Side-chain replacements in a minibinder against a hemerythrin-like protein

The target is the hemerythrin-like domain-containing protein from Turneriella parva.

Target sequence: MAEHRELDRAYENLKRAFEAEAHVAEPEKFAADLNRFSAAFQTHMNREEDELEPMVWAHFSDEEIHEHRRRIMAADGPEKLLKYFRFVFFALNEQQIAGMLGRLKAMFPEDAYRRAEELAAAASKRRHMRL

Starting minibinder: MITNDEFRELFAKFLDGEDFDDEELEEFFDFLFNHPFGFDFFKFFLDIAMNAVASGGNPRELTSEEYRDLLDFIGDVRYEFYDEFYRDLLEEKL

Modelled complex:
Amino acid sequence: MAEHRELDRAYENLKRAFEAEAHVAEPEKFAADLNRFSAAFQTHMNREEDELEPMVWAHFSDEEIHEHRRRIMAADGPEKLLKYFRFVFFALNEQQIAGMLGRLKAMFPEDAYRRAEELAAAASKRRHMRL
Amino acid sequence: MITNDEFRELFAKFLDGEDFDDEELEEFFDFLFNHPFGFDFFKFFLDIAMNAVASGGNPRELTSEEYRDLLDFIGDVRYEFYDEFYRDLLEEKL
């Protein structure tokens, strides 16, 4: 509980700094603050896994856990998932991008799939510019 | 479906830039879309985003739009981990 309040405060400080354009004005400091937050958040997630996951396994079947996740994901829709895939595509190679798009084509409405293609093309262009 | 540990192995292979065979691609994407635990899915995306920030050696690798989407993603993950996935599930049963 206290750890959640510290993480919430740190996240809100990052959002405030971003809104004040700290990522443009002091890009190295903003990246360092973001890295510091990410390390704290991953440590918190590992602690929650260590403390909570055994309790979930002891009281719920795989099917109940999977159903709970499906309910959460169904509420989000493809637009939220596309925000996540933007970052995934930055790290994928061409084979991985083609595989991901093939699966998204079967899962997404046509307009959402076209947006996924645009995100993948943008990531490939950015990769080529760095070579 | 593969385990969390098996996915972490595929994720490490992914970060090293190694190609997947067809079975590895199937297992990787099946885990991403159907994973029963939210933490490893969100840790995967957070690691990818931080690798994107670090990979060029320049903190300006992300555009303002990309930073906004990353912060929105972190905000969504924070809400889902803290309020929906573990806490709500355990409180319902315990």

All structures and binding changes here are computed predictions, not laboratory measurements.

Variant 1. The predicted effect of F41E on binding is neutral. In the binder's third helix, F41 only grazes target R69, and the glutamate finds no lasting partner. The ring probably contributes little in this pose. The starting design remains the template, the best design so far, on which the next variant is built.

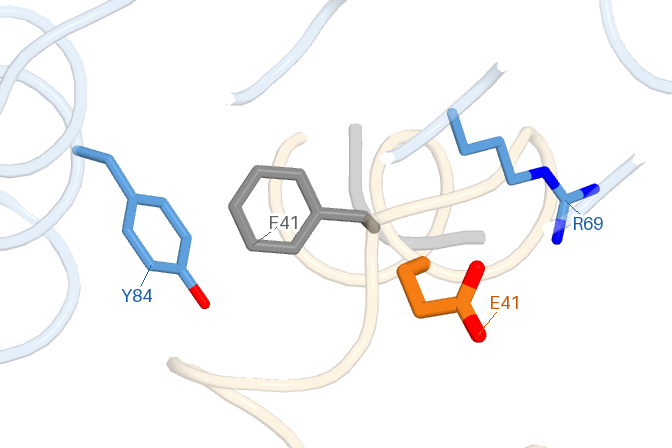
F41E near target R69 and Y84, with the old side chain gray, the new one orange and target residues blue. Only one of the repeated predictions is pictured each time, with dashes for its possible hydrogen bonds; the discussion ignores those that don't recur across predictions.

Variant 2. Scoring N34L/M50L/Y82D suggests better binding to the target. In helix 2, position 34 trades a backbone hydrogen bond to target H66 for packing against it. In helix 3, L50 keeps the methionine's contact with target L34 but not those with N35 and S38. In helix 5, position 82 leaves target H4, F41 and H44, and its new carboxylate pairs with target R69. The binder also shifts, so no single replacement can take the credit. All three enter the template.

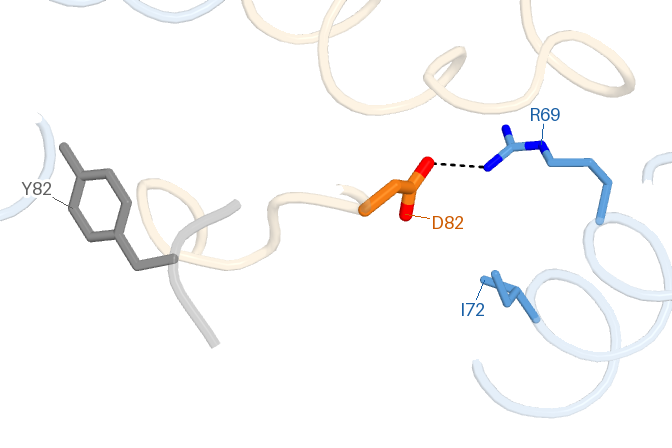
Y82D with target R69 and I72, the old binder laid onto the new pose.

Variant 3. As a result of P36V, predicted affinity decreases sharply. P36, in the loop after helix 2, rests on target V56, W57 and I65, whereas the valine variant cannot be placed reliably. Both residues are nonpolar, so proline's ring shape and its restraint on the backbone are probably what matter. The proline stays.

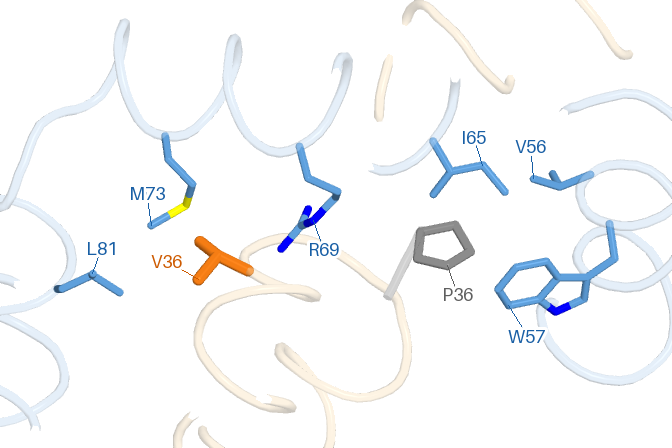
P36V laid onto the earlier pose, with target V56, W57, I65, R69, M73 and L81.

Variant 4. The modelled effect of D40L/F41E/L71F is detrimental. In helix 3, D40 and F41 both lie against target M45, and F41 also touches target E49. Neither replacement holds a contact, though L40 does remove a negative charge near target E48. In helix 4, F71 adds packing against target Y11, K15 and F30, and the binder shifts. F41E was harmless earlier, but the ring has since gained contacts and may now matter more. The three effects cannot be separated, and none of the replacements is kept.

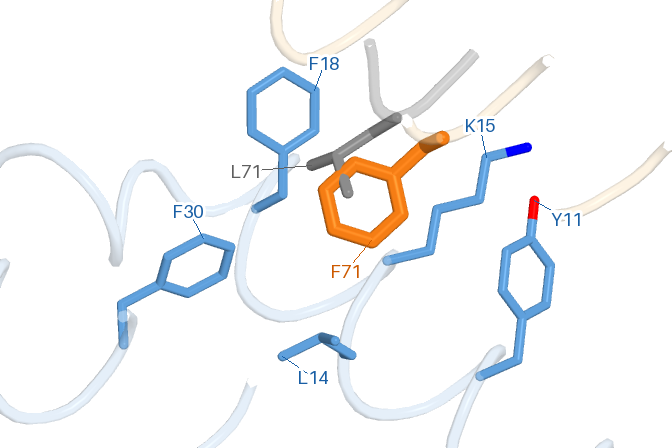
L71F among target Y11, L14, K15, F18 and F30.

Variant 5. Modelling N4I/F81H/L89D suggests poorer binding. In helix 1, position 4 swaps a hydrogen bond to target E53 for packing on E49. Loop residue F81 sits among target H4, L7, F41 and H44, contacts that the more polar histidine loses. In helix 5, D89 still meets target F60, but puts a charge against the ring where leucine offered a nonpolar surface. Any of these could contribute, and the template is unchanged.

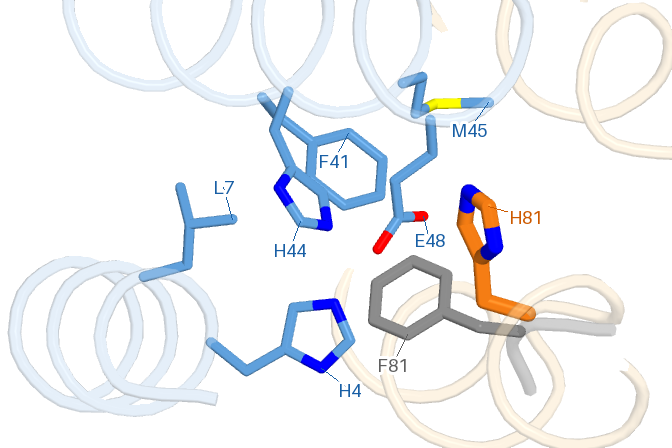
F81H near target H4, L7, F41, H44, M45 and E48.

Variant 6. With A52G, predicted affinity decreases. Neither residue makes a lasting target contact from this loop after helix 3, so direct contacts do not explain the result. Glycine may make the backbone too flexible. Alanine is retained.

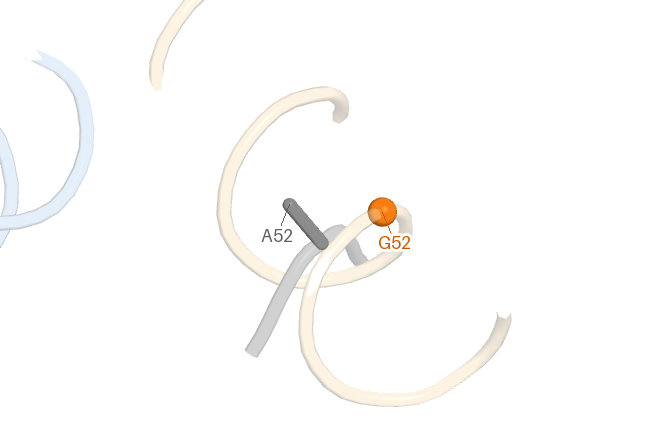
A52G, with no target residue close enough to be drawn.

Variant 7. The computed effect of F33G on binding is detrimental. F33, in helix 2, lies against target M73, L81 and M107 and makes a backbone hydrogen bond to target R69. Glycine loses all of these, and the binder moves. The phenyl ring probably anchors the helix in this nonpolar patch, and it stays in the template.

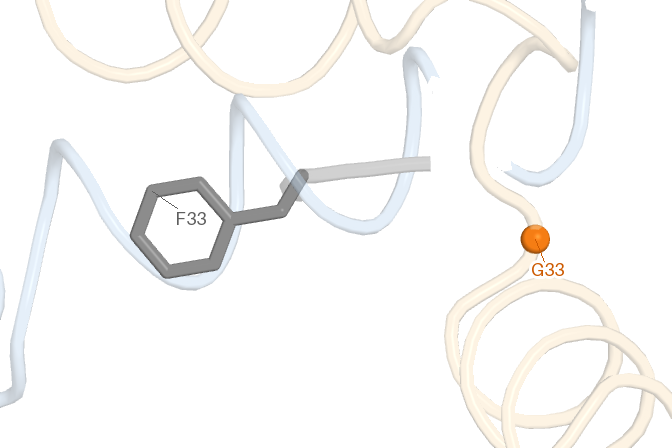
F33G, the old binder laid onto the new pose, with no target residue close enough to be drawn.

Variant 8. Scoring R68Y suggests weaker binding. Arginine and tyrosine both lean on target F18 from helix 4, although the pose shifts. A positive charge can interact favorably with an aromatic ring, but the contacts alone do not show why arginine fares better. R68 is kept.

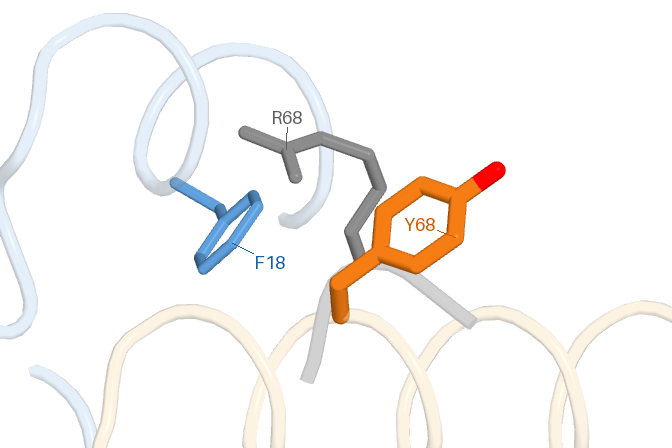
R68Y beside target F18.

Variant 9. As a result of E84N, modelled affinity falls. E84, in helix 5, only brushes target H4, and asparagine has no persistent partner. Such a small local difference hardly explains the outcome, though asparagine's weaker preference for helices may play a part. The template keeps glutamate.

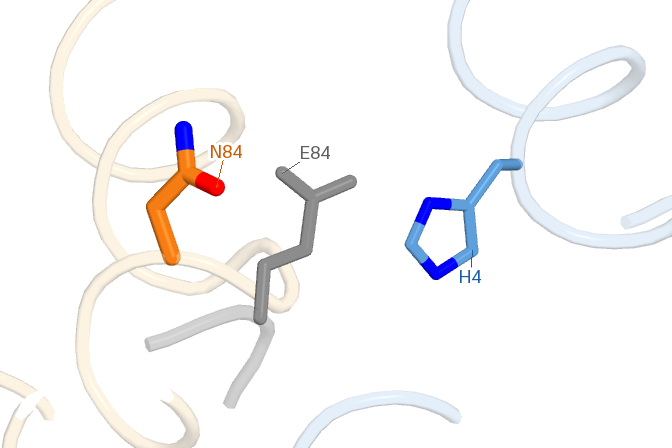
E84N near target H4.

Variant 10. The effect of L32D on binding is predicted to be unfavorable. L32, in helix 2, makes a backbone hydrogen bond to target R69. Aspartate loses it without forming a salt bridge in return, and the binder shifts. Leucine may support the local fold that presents this backbone to the target. It is retained.

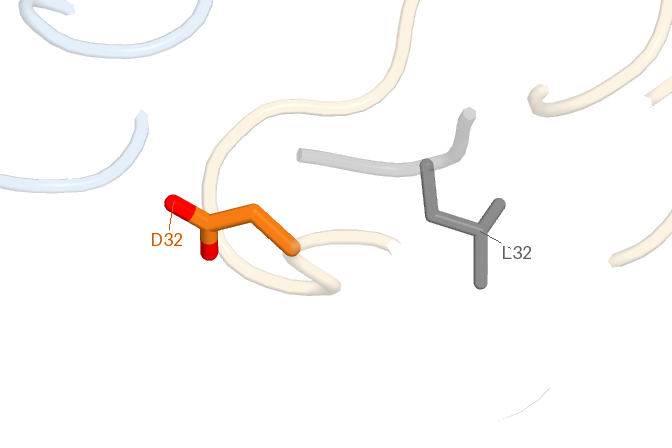
L32D, the old binder laid onto the new pose, with no target residue close enough to be drawn.

Variant 11. Modelling R87I suggests much poorer binding. R87 reaches from helix 5 to target L52, and with isoleucine the complex has no dependable pose. A nonpolar partner might seem to suit isoleucine, but the short, branched side chain may lack arginine's reach. That single contact does not account for so large a loss. Arginine stays.

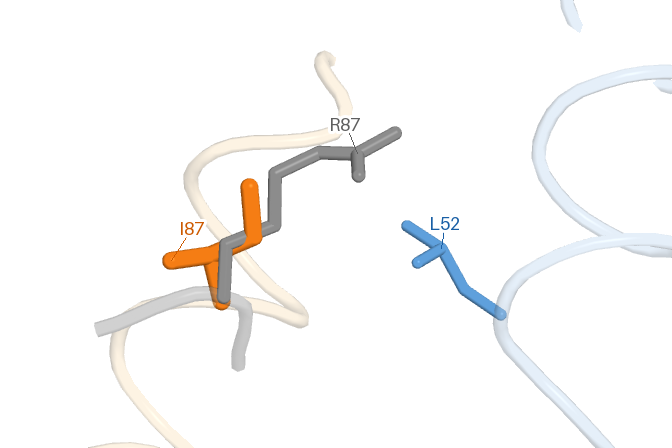
R87I beside target L52.

Variant 12. Following F14M, predicted affinity increases. In helix 1, F14 touches target L92 and M100 and makes a backbone hydrogen bond to Q96, while methionine keeps only the L92 contact. Elsewhere, binder F20 gains a backbone hydrogen bond to target Q95, and binder D83 bonds to target H44. The flexible side chain may let its surroundings settle better, although the local contacts do not explain the gain. F14M joins the template.

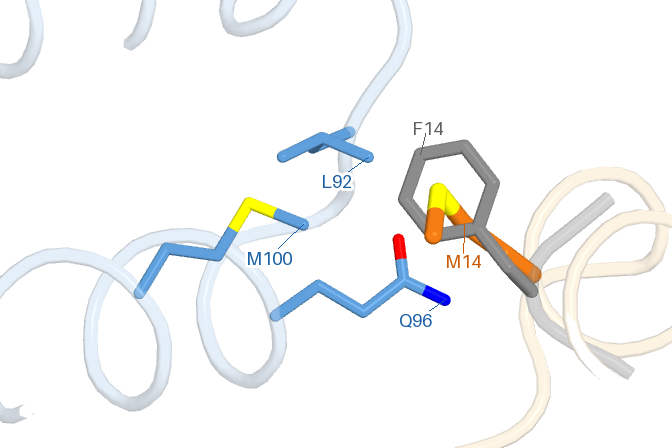
F14M with target L92, Q96 and M100.

Variant 13. The computed effect of E18D/F28Y/F37Y is strongly detrimental. In the template, loop residue E18 makes a backbone hydrogen bond to target Q96, F28 in helix 2 has no lasting contact, and loop residue F37 lies against target E48, L52 and E53. Shortening one acid and adding two hydroxyls looks conservative, yet no reliable pose remains. The cause cannot be assigned to one replacement, and all three are dropped.

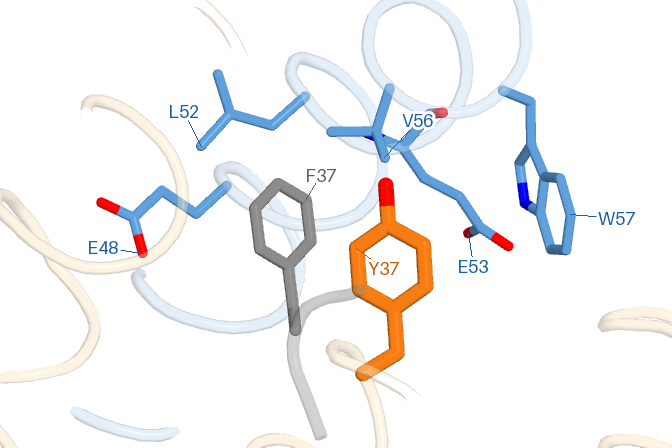
F37Y with target E48, L52, E53, V56 and W57.

Variant 14. Scoring F37I suggests far weaker binding. Isoleucine still touches target E53 but loses E48 and L52, and neighboring binder D40 leaves target M45. The broad phenyl ring seems to span a surface that a compact, branched side chain cannot cover. This isolates position 37 as sensitive, without proving that it caused the previous loss. F37 stays.

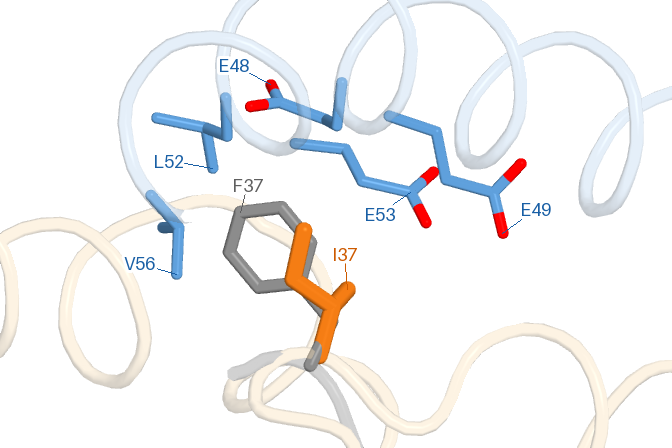
F37I with target E48, E49, L52, E53 and V56.

Variant 15. As a result of Y79F, affinity is expected to decrease. Y79, in the loop after helix 4, packs against target D8 and hydrogen-bonds to it. Phenylalanine holds no steady contact. Since the two differ only by a hydroxyl, that group probably secures the ring beside the aspartate. Tyrosine is retained.

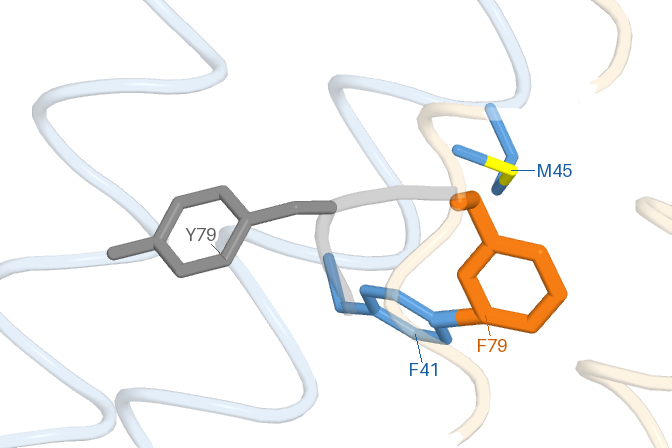
Y79F with target F41 and M45, the old binder laid onto the new pose.

Variant 16. The predicted effect of F29I on binding is favorable. From helix 2, phenylalanine touches only target M100, whereas isoleucine meets G99, M100 and R103. Binder F39 also gains contact with target Y84. Glycine leaves a shallow hollow on a helix surface, and the compact isoleucine may fit there better than a ring. F29I is carried into the template.

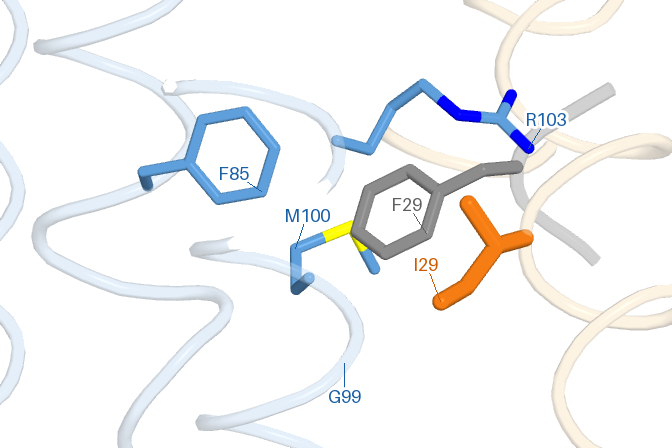
F29I with target F85, G99, M100 and R103.

Variant 17. Modelling G38D suggests much poorer binding. G38, at the start of helix 3, makes only glancing contact with target R69. Aspartate ends up near the like charge of target E53, and the binder shifts. Binder L32 and F33 lose their backbone hydrogen bonds to target R69, and binder H35 loses its bond to target E53. Repulsion, added bulk or the loss of glycine's backbone freedom could each be responsible. Glycine stays.

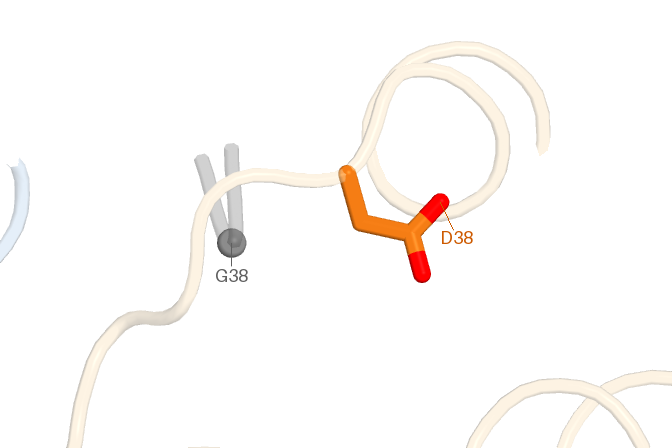
G38D, the old binder laid onto the new pose, with no target residue close enough to be drawn.

Variant 18. With M1R/F20V/F33L, predicted affinity drops steeply. At the binder's N-terminus, arginine replaces a faint contact with target W57 by a salt bridge to target D62. Loop residue V20 loses the phenylalanine's contacts with target Q95 and Q96. L33 keeps target M73 and M107 and adds L81, but gives up F85, M100, R103, L104 and the backbone bond to R69. This agrees with F33G in pointing to a need for the ring, though the other replacements may share the blame. The template is unchanged.

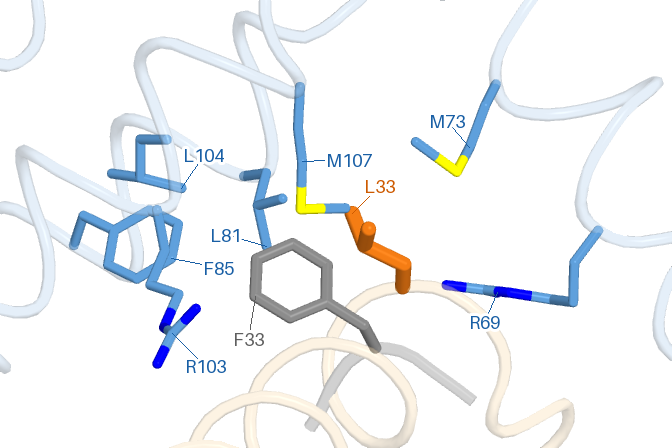
F33L with target R69, M73, L81, F85, R103, L104 and M107.

The best design is variant 16, which carries F14M/F29I/N34L/M50L/Y82D. It has a confidently modelled interface and is predicted to bind far better than the starting design.

Final sequence: MITNDEFRELFAKMLDGEDFDDEELEEFIDFLFLHPFGFDFFKFFLDIALNAVASGGNPRELTSEEYRDLLDFIGDVRYEFDDEFYRDLLEEKL

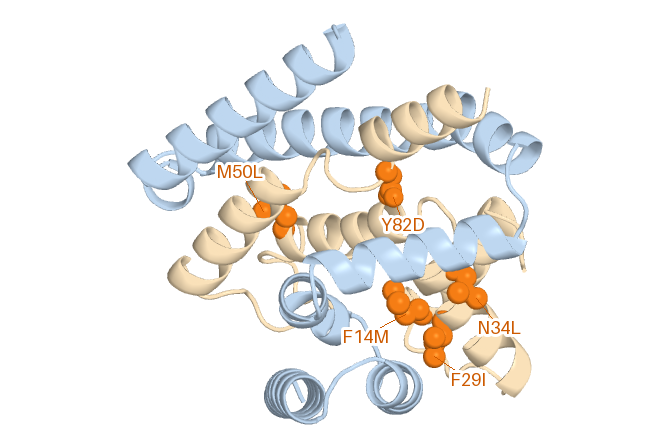
The final complex, with the target pale blue, the binder pale orange and side chains that differ from the start as orange spheres.

The predictions favor a binder that covers the target's nonpolar patches with closely fitting side chains. They favor phenylalanine at binder position 33, against target M73, F85, M100, L104 and M107, and at 37, against target E48, L52 and E53. Proline suits position 36, on target V56, W57 and I65. Isoleucine at 29 and methionine at 14 do better than phenylalanine along the target's L92 to R103 stretch. L34, L50 and D82 are supported only as a set, and D82's salt bridge is absent from the final model.

Among polar residues, the models prefer tyrosine at binder position 79, bonded to target D8, and arginines at 68 and 87, against target F18 and L52. They also favor keeping L32, G38, A52 and E84, perhaps for the binder's own shape. They argue against aspartate at 32 or 38, near the binder's backbone bonds to target R69, against shrinking the rings at 33 and 37, and against assuming that a residue with few contacts is free to change.